# Tuning a minibinder against an SH3b domain-containing protein

We start with a 64-residue minibinder that lays two helices against its target, an SH3b domain-containing protein from Neptuniibacter. All the structures and binding outcomes here are computed, not measured.

The target, possibly one domain of the full protein: MAVDFYMVMVDSLNVRQGPSHSGHIITKAPQHQLVLETRREGDWSEIFYLDSHKANVKGWVYNRYIQPQTLTPDTVAESVFAINVSAAQPVCEGRSMITGGSLCYLDVTFAVQSKTGQQTDVQVNCWADFVVPGRDSVTPVQATMTKRYRLTPEGASDTMRLKAGLKQLLDSTTLNVAYYNCAAGQ

The starting binder: MSPRRIMLLEEKATYGEMLSKLSRFIDYYSKRDSERSRYGKAPAEKLYKYALAQYKRVKRELAQ

The two are predicted to dock like this:
């Protein structure tokens, strides 16, 4: 399924059980709510989002009142860049002066190329979510880094060291990285 | 390949794409001091946490 995000542009948008003005109103989405479009039937879009109470909402809206979530021109990069991402094993060494626990990192390596050969630079954002063992419900500690690179005809590559201070003292064999990735943009 | 495994692989790809796009939205909003950045960040962070939990679930089920 394609992932297409939209933003609610009107104050208090009706979310309905079906794709019609006569459909029962389930709830109202606030202005600027980020939603995922899951289906489209003419002037109606089925959307998914999390409300202010973290409850899943799925329903139909009149799609004239939503707009594609677009950023500045530098956010269309996924259409013009190809990127490959890998990571080493996580390492924990040293101690965080802020948290009192282990200082851990993940080295994330990317290779990025212009699909058209026309772009001469790229912005790469990499991130990792570290999970402390024994607690699946604990919010991950996130590390992120963004850098710009010059592109040659061969592209660009680098390794970013994503660091996080944990609350626990851990060795590298017990740290889990739940997710990591990099995204390329202009 | 089983229908269940096909569905799980599709979910993994979908949640992975959500995580990628939402991370870019969160990064963009975190670096700006505008009205749009102030109201755009929290909904993106909520969806990111949801997608991450679902991505973890799908990976566990695929390992079974």
């Amino acid at each position: 399924m394609a992932v297409d995000f939209y933003m609610v542009m009107v104050d208090s948008l009706n979310v309905r059980q079906g794709p019609s003005h006569s459909g029962h109103i389930i709830t109202k989405a606030p202005q600027h709510q980020l939603v995922l479009e899951t289906r489209r039937e003419g002037d109606w879009s089925e959307i998914f989002y999390l409300d202010s109470h973290k409850a899943n909402v799925k329903g139909w809206v009149y799609n004239r009142y939503i707009q594609p979530q677009t950023l500045t021109p530098d956010t269309v990069a996924e259409s013009v860049f190809a990127i490959n991402v890998s990571a080493a094993q996580p390492v924990c060494e040293g101690r965080s002066m802020i948290t009192g626990g282990s200082l851990c990192y993940l080295d994330v390596t990317f290779a990025v190329q212009s699909k058209t050969g026309q772009q001469t630079d790229v912005q790469v954002n990499c991130w990792a979510d570290f999970v402390v063992p024994g607690r699946d419900s604990v919010t991950p500690v996130q590390a992120t880094m963004t850098k710009r690179y010059r592109l040659t005809p061969e592209g660009a590559s680098d390794t970013m060291r994503l660091k996080a201070g944990l609350k626990q003292l851990l060795d590298s064999t017990t740290l889990n990285v739940a997710y990591y990735n990099c995204a390329a943009g202009q | 390949m089983s229908p269940r495994r096909i569905m799980l692989l599709e979910e993994k790809a979908t949640y992975g794409e959500m995580l990628s796009k939402l991370s870019r939205f969160i990064d963009y909003y975190s670096k700006r001091d505008s009205e749009r950045s102030r109201y755009g960040k929290a909904p993106a962070e909520k969806l990111y946490k949801y997608a991450l939990a679902q991505y973890k679930r799908v990976k566990r089920e695929l390992a079974q």

In the binder's first helix, M18, K21, L22 and F25 gather around target F5, while L19 and S23 reach target Y179 and W127. The second helix sets L47 and Y50 against a hydrophobic patch formed by target L34, F48 and L50. Each round mutates the best design so far, which we call the baseline, and is judged against it.

## Round 1: K46D

Binder K46, in the second helix, only grazes target L50, D51 and S52. We reverse its charge with aspartate, and predicted affinity increases. D46 forms a salt bridge with target K54, so this neighborhood probably suits an acid better than another lysine. K46D enters the baseline.

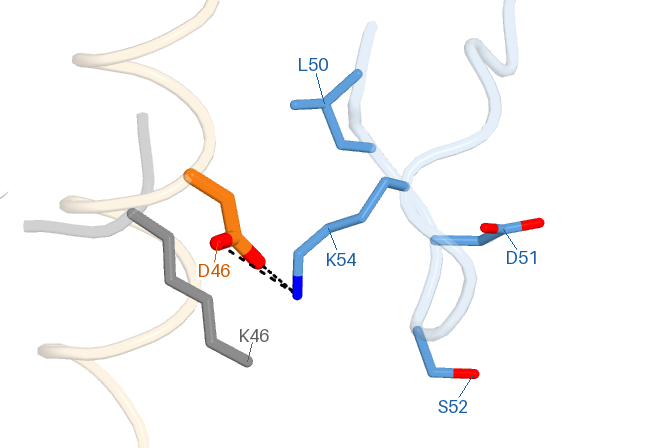
K46D near target L50, D51, S52 and K54, with the old side chain gray, the new one orange and target residues blue. Each close-up shows one of several predicted models, with close polar atoms joined by dashes; the description keeps to bonds found in a majority of the models.

## Round 2: S23N + A44I + L47V

Binder S23 hydrogen-bonds to target D129 and Q142, A44 lightly brushes target L34, and L47 rests against target L34 and F48. With asparagine, isoleucine and valine in their places, the design is far less likely to bind, by the model. No reliable placement emerges, so we have no new contacts to read. Crowding at 23 or 44, or a shorter reach at 47, might be responsible, but we cannot separate them. The baseline stays.

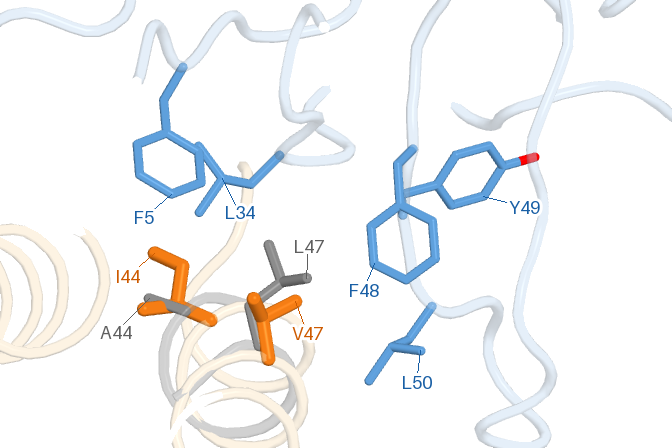
L47V and A44I, overlaid on the earlier pose, with target F5, L34, F48, Y49 and L50.

## Round 3: L52Y

Binder L52, in the second helix, touches target A178. Tyrosine here is predicted to be neutral. The ring keeps that contact and adds target V131, while binder Y55 loses touch with target Y179. The gain and loss may offset each other, and we keep leucine.

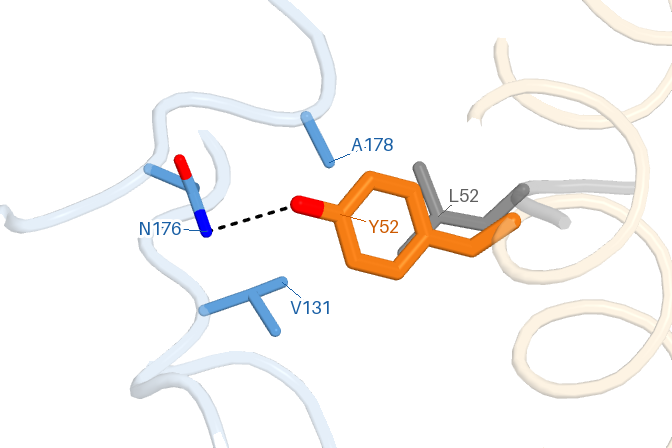
L52Y with target V131, N176 and A178.

## Round 4: S20D

Over in the first helix, binder S20 lies against target W127. With aspartate, predicted affinity is essentially unchanged. D20 adds hydrogen bonds to target Y179 and N181, while binder K21 loses its packing with target V3. Perhaps the new bonds only repay the cost of pulling a charge out of water. Serine stays.

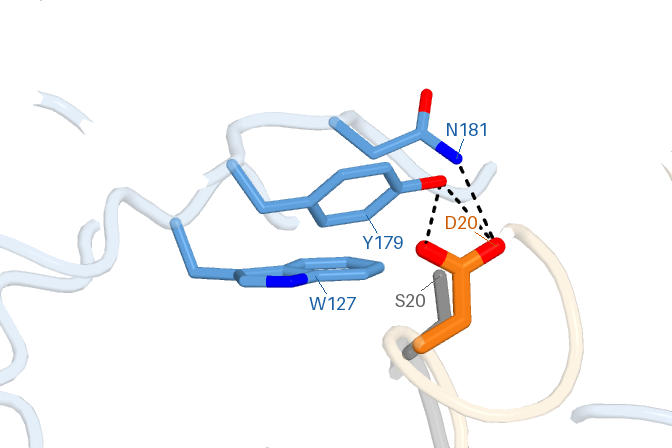
S20D with target W127, Y179 and N181.

## Round 5: K49V

Binder K49, in the second helix, leans on target V138. Swapping it for valine leaves the design about as likely to bind, by the model. The shorter side chain hardly reaches V138, which suggests that this contact contributes little. The baseline keeps lysine.

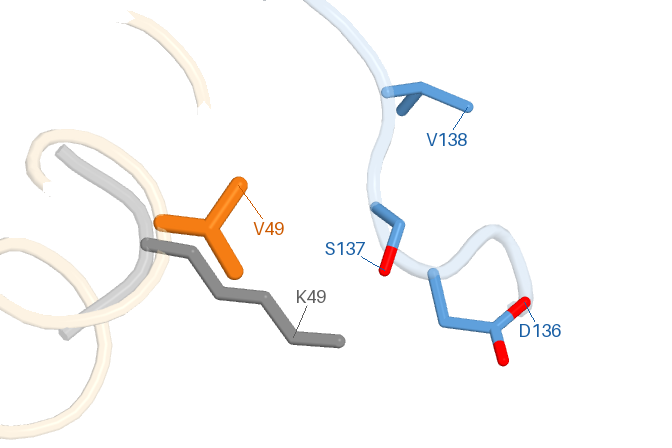
K49V with target D136, S137 and V138.

## Round 6: P43S

Binder P43 sits within the second helix, just skimming target Q33 and L34. We make it serine, and this is predicted to improve binding greatly.

S43 hydrogen-bonds to target Q33 and settles against L34. Nearby, binder Y29, R36 and Y39 gain contacts with target M7, H32 and P30, respectively. Proline has neither a backbone NH to support a helix nor a polar side chain, so serine plausibly both eases the helix and gives the target a partner. P43S joins K46D in the baseline.

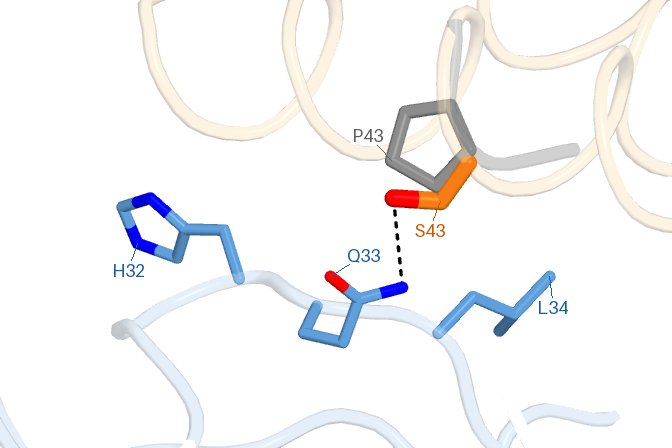
P43S with target H32, Q33 and L34.

## Round 7: F25L + Y39K + Y48K

Now three aromatic residues of the binder change together. F25 touches target F5, Q69, T70 and L71; Y39 lies along target P30, H32 and Q33; and Y48 hydrogen-bonds to target D129 and touches P140. With leucine at 25 and lysines at the other two, the variant is expected to be a stronger binder.

The binder shifts on the target. L25 trades target T70 for L34, K39 retains only H32, and K48 just brushes T139 and P140. Hydrogen bonds also disappear, from binder S23 to target D129 and Q142 and from binder E45 to target T139. Leucine may fit the hydrophobic surface better, but the contacts do not readily explain the gain, and no single mutation can take the credit. All three are carried forward.

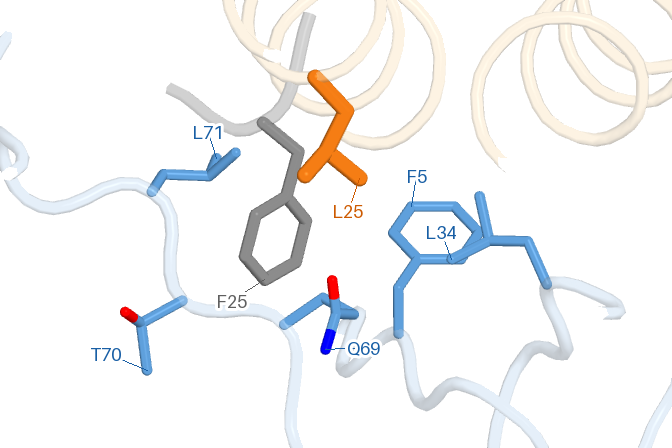
F25L with target F5, L34, Q69, T70 and L71.

## Round 8: S43N

We return to binder S43, which bonds to target Q33 and touches L34, and try asparagine. The mutation is predicted to be neutral. N43 keeps the hydrogen bond to Q33 and adds one to the backbone of L34. Either small polar residue seems able to do the job, and serine remains.

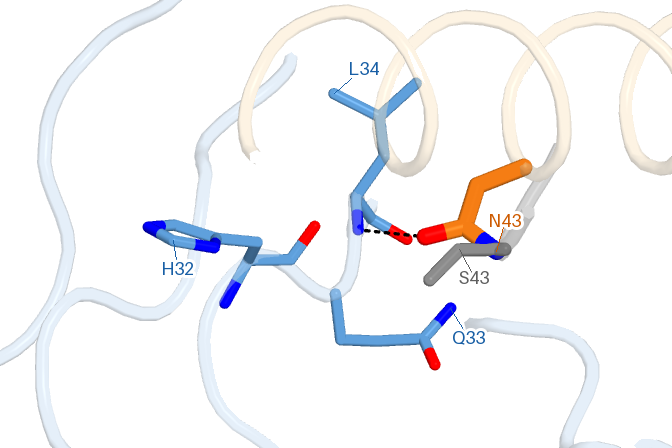
S43N with target H32, Q33 and L34.

## Round 9: L22W + Y29N + R36I

Binder L22 sits against target F5. Y29 touches target M7 and hydrogen-bonds to Q69, while R36 touches target M7 and H32 and hydrogen-bonds to Q67. We substitute tryptophan, asparagine and isoleucine, and predicted affinity decreases sharply. The model cannot place this variant with any certainty. Tryptophan may be too bulky, asparagine too short, or isoleucine awkward in the helix; the round cannot tell us which matters. None is kept.

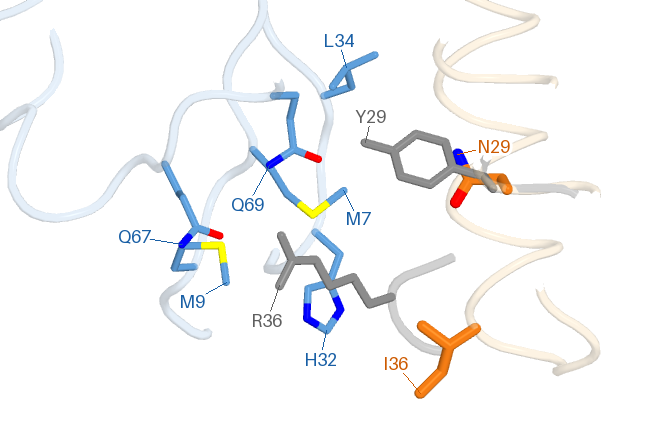
R36I and Y29N, overlaid on the earlier pose, with target M7, H32, Q67 and Q69.

## Round 10: R36P

This time binder R36, with its contacts to target M7, H32 and Q67, changes alone, to proline. Predicted affinity holds about level. The binder moves, and P36 touches target H32, Y179 and Y180, with no bond to Q67. Arginine's contacts therefore look replaceable, though the altered pose complicates the comparison. The baseline keeps R36.

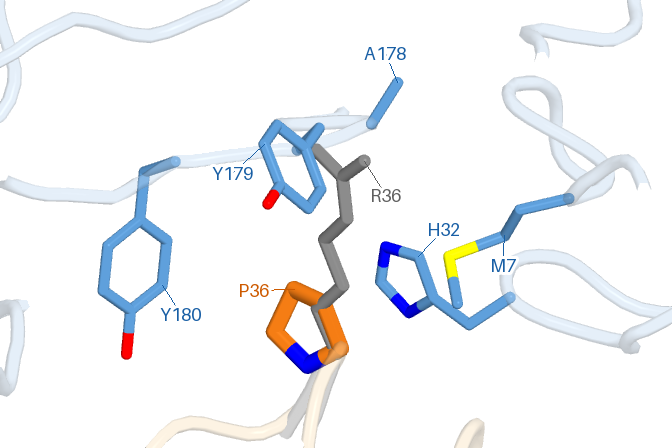
R36P, with the old binder overlaid on the new pose, near target M7, H32, Y179 and Y180.

## Round 11: R24D

Binder R24, in the first helix, hydrogen-bonds to the backbone of target L71 and lies against L71 and W127. Reversing its charge with aspartate is predicted to be neutral. The pose shifts, and D24 makes only faint contact with L71. Apparently the interface can do without this arginine's charge and reach. The mutation is not adopted.

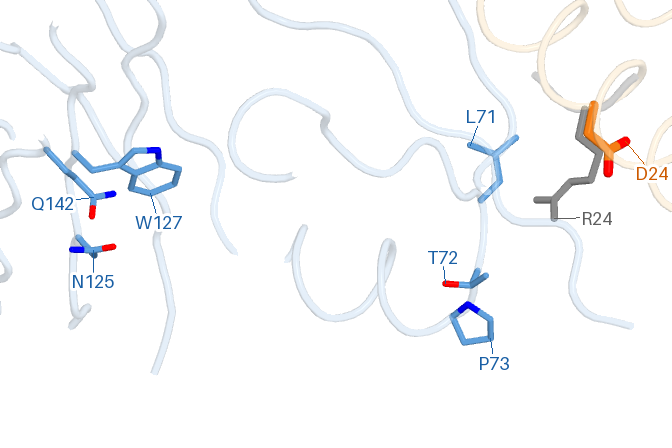
R24D with target L71, T72, N125 and W127.

## Round 12: D46E

Binder D46 forms the salt bridge to target K54. Lengthened to glutamate, it gives a design expected to bind about as strongly. E46 still touches K54, though without the bridge. So the earlier gain here may owe more to replacing a positive charge with a negative one than to an exact pairing. Aspartate stays.

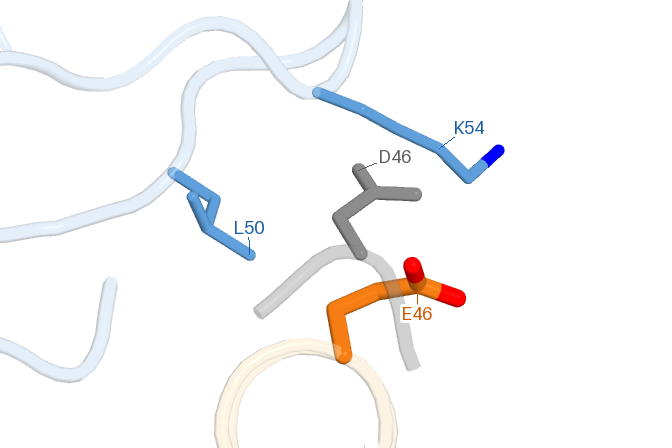
D46E with target L50 and K54.

## Round 13: K59L

Binder K59, late in the second helix, has no consistent partner on the target. Leucine here is predicted to impair binding. L59 reaches target N176, and binder Y55 picks up target V131 and A178. Meanwhile binder R24 loses its packing with target L71, as does binder L47 with target F5. Contacts at this end may come at the expense of the fit elsewhere. We keep lysine.

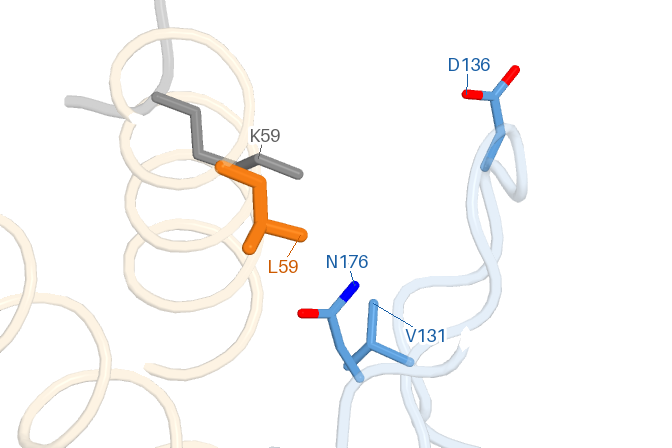
K59L with target V131, D136 and N176.

## Round 14: R24F

Back at binder R24, beside target L71 and W127, we try phenylalanine. By the model, the design is about equally likely to bind. The ring meets target T72 and N125 instead, and binder G16 and K48 gain hydrogen bonds to target Y179 and Q142. With basic, acidic and aromatic residues faring alike, position 24 looks permissive. Arginine remains.

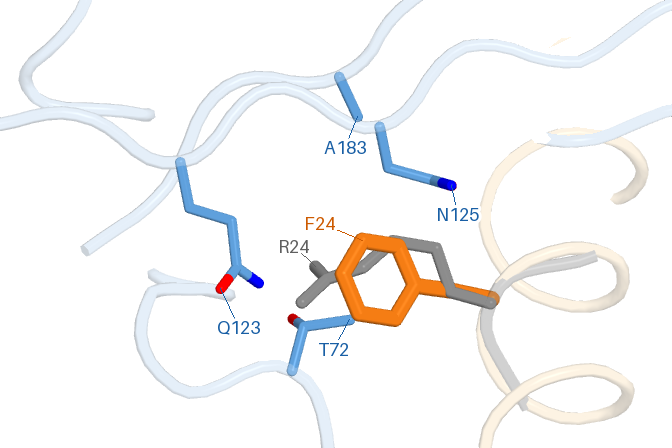
R24F, with the old binder overlaid on the new pose, near target T72, Q123, N125 and A183.

## Round 15: R36M

Binder R36, which touches target M7 and H32 and bonds to Q67, now becomes methionine. Predicted affinity hardly moves. M36 preserves the packing and gives up the hydrogen bond, suggesting, as proline does, that this bond is dispensable. The baseline is unchanged.

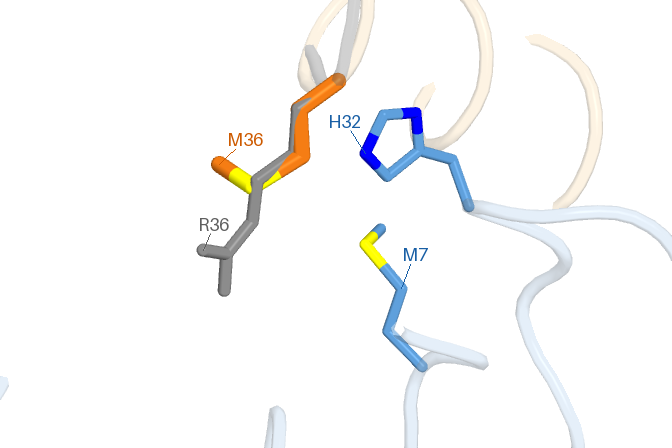
R36M, with the old binder overlaid on the new pose, near target M7 and H32.

## Round 16: Y55K

Binder Y55, in the second helix, makes no lasting contact with the target in this baseline. Mutating it to lysine is predicted to be strongly deleterious. The model finds no dependable bound arrangement, and interface contacts do not explain why. The ring might support the binder's own fold, or another positive charge might strain an already basic stretch of helix. Tyrosine stays.

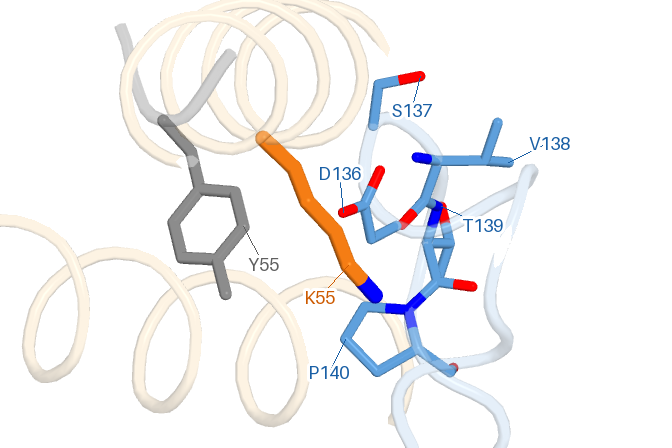
Y55K, overlaid on the earlier pose, with target D136 through P140.

## Round 17: L52F

Binder L52 now only grazes target D136. With phenylalanine, the design is expected to be a similarly strong binder. F52 reaches target V131, P140 and A178, while binder R24 loses its packing with target L71. As with tyrosine, a ring here adds contact without apparent benefit, so leucine remains.

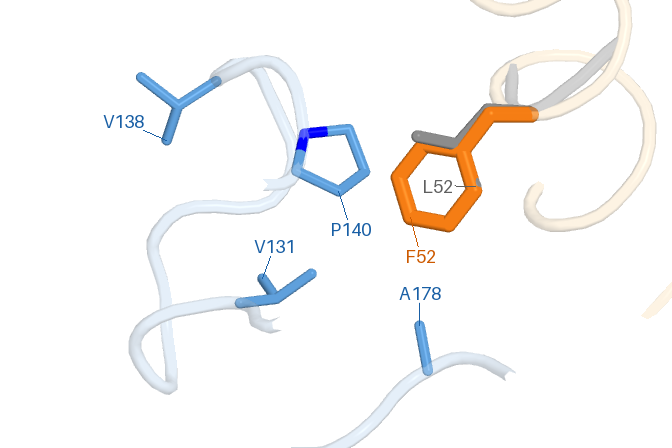
L52F, with the old binder overlaid on the new pose, near target V131, V138, P140 and A178.

## K46D + P43S + F25L + Y39K + Y48K

The best design overall is the one from round 7. It carries these five mutations, has a confidently modelled interface, and is expected to be a much stronger binder than the start.

Its sequence: MSPRRIMLLEEKATYGEMLSKLSRLIDYYSKRDSERSRKGKASAEDLKKYALAQYKRVKRELAQ

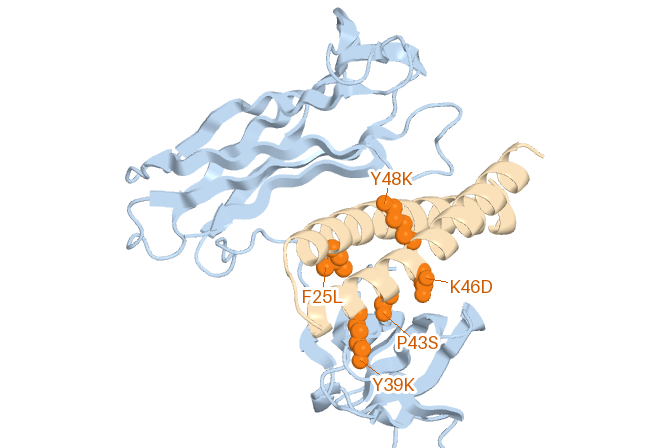
The whole final complex, with the target pale blue, the binder pale orange and the side chains that differ from the start as orange spheres.

## What this target wants from a binder

The predictions favor a hydrophobic center. Binder M18, L22, L25 and L47 surround target F5, with L25 and L47 also covering target L34, and L47 and Y50 meeting target F48. Around them, binder S20, K21 and Y29 hydrogen-bond to target D129, the V3 backbone and Q69. These roles rest mainly on modelled contacts rather than on single mutations.

The clearest preferences are for a small polar residue instead of proline at binder position 43, facing target Q33, and an acid instead of lysine at 46, facing target K54. Leucine at 25 and lysines at 39 and 48 are favored as a set. Binder positions 24, 36, 49 and 52 tolerate the single substitutions tried, and extra contacts alone do not ensure a predicted gain.

Finally, the predictions favor avoiding the combinations S23N + A44I + L47V and L22W + Y29N + R36I, and keeping binder Y55 and K59, even though neither steadily touches the target.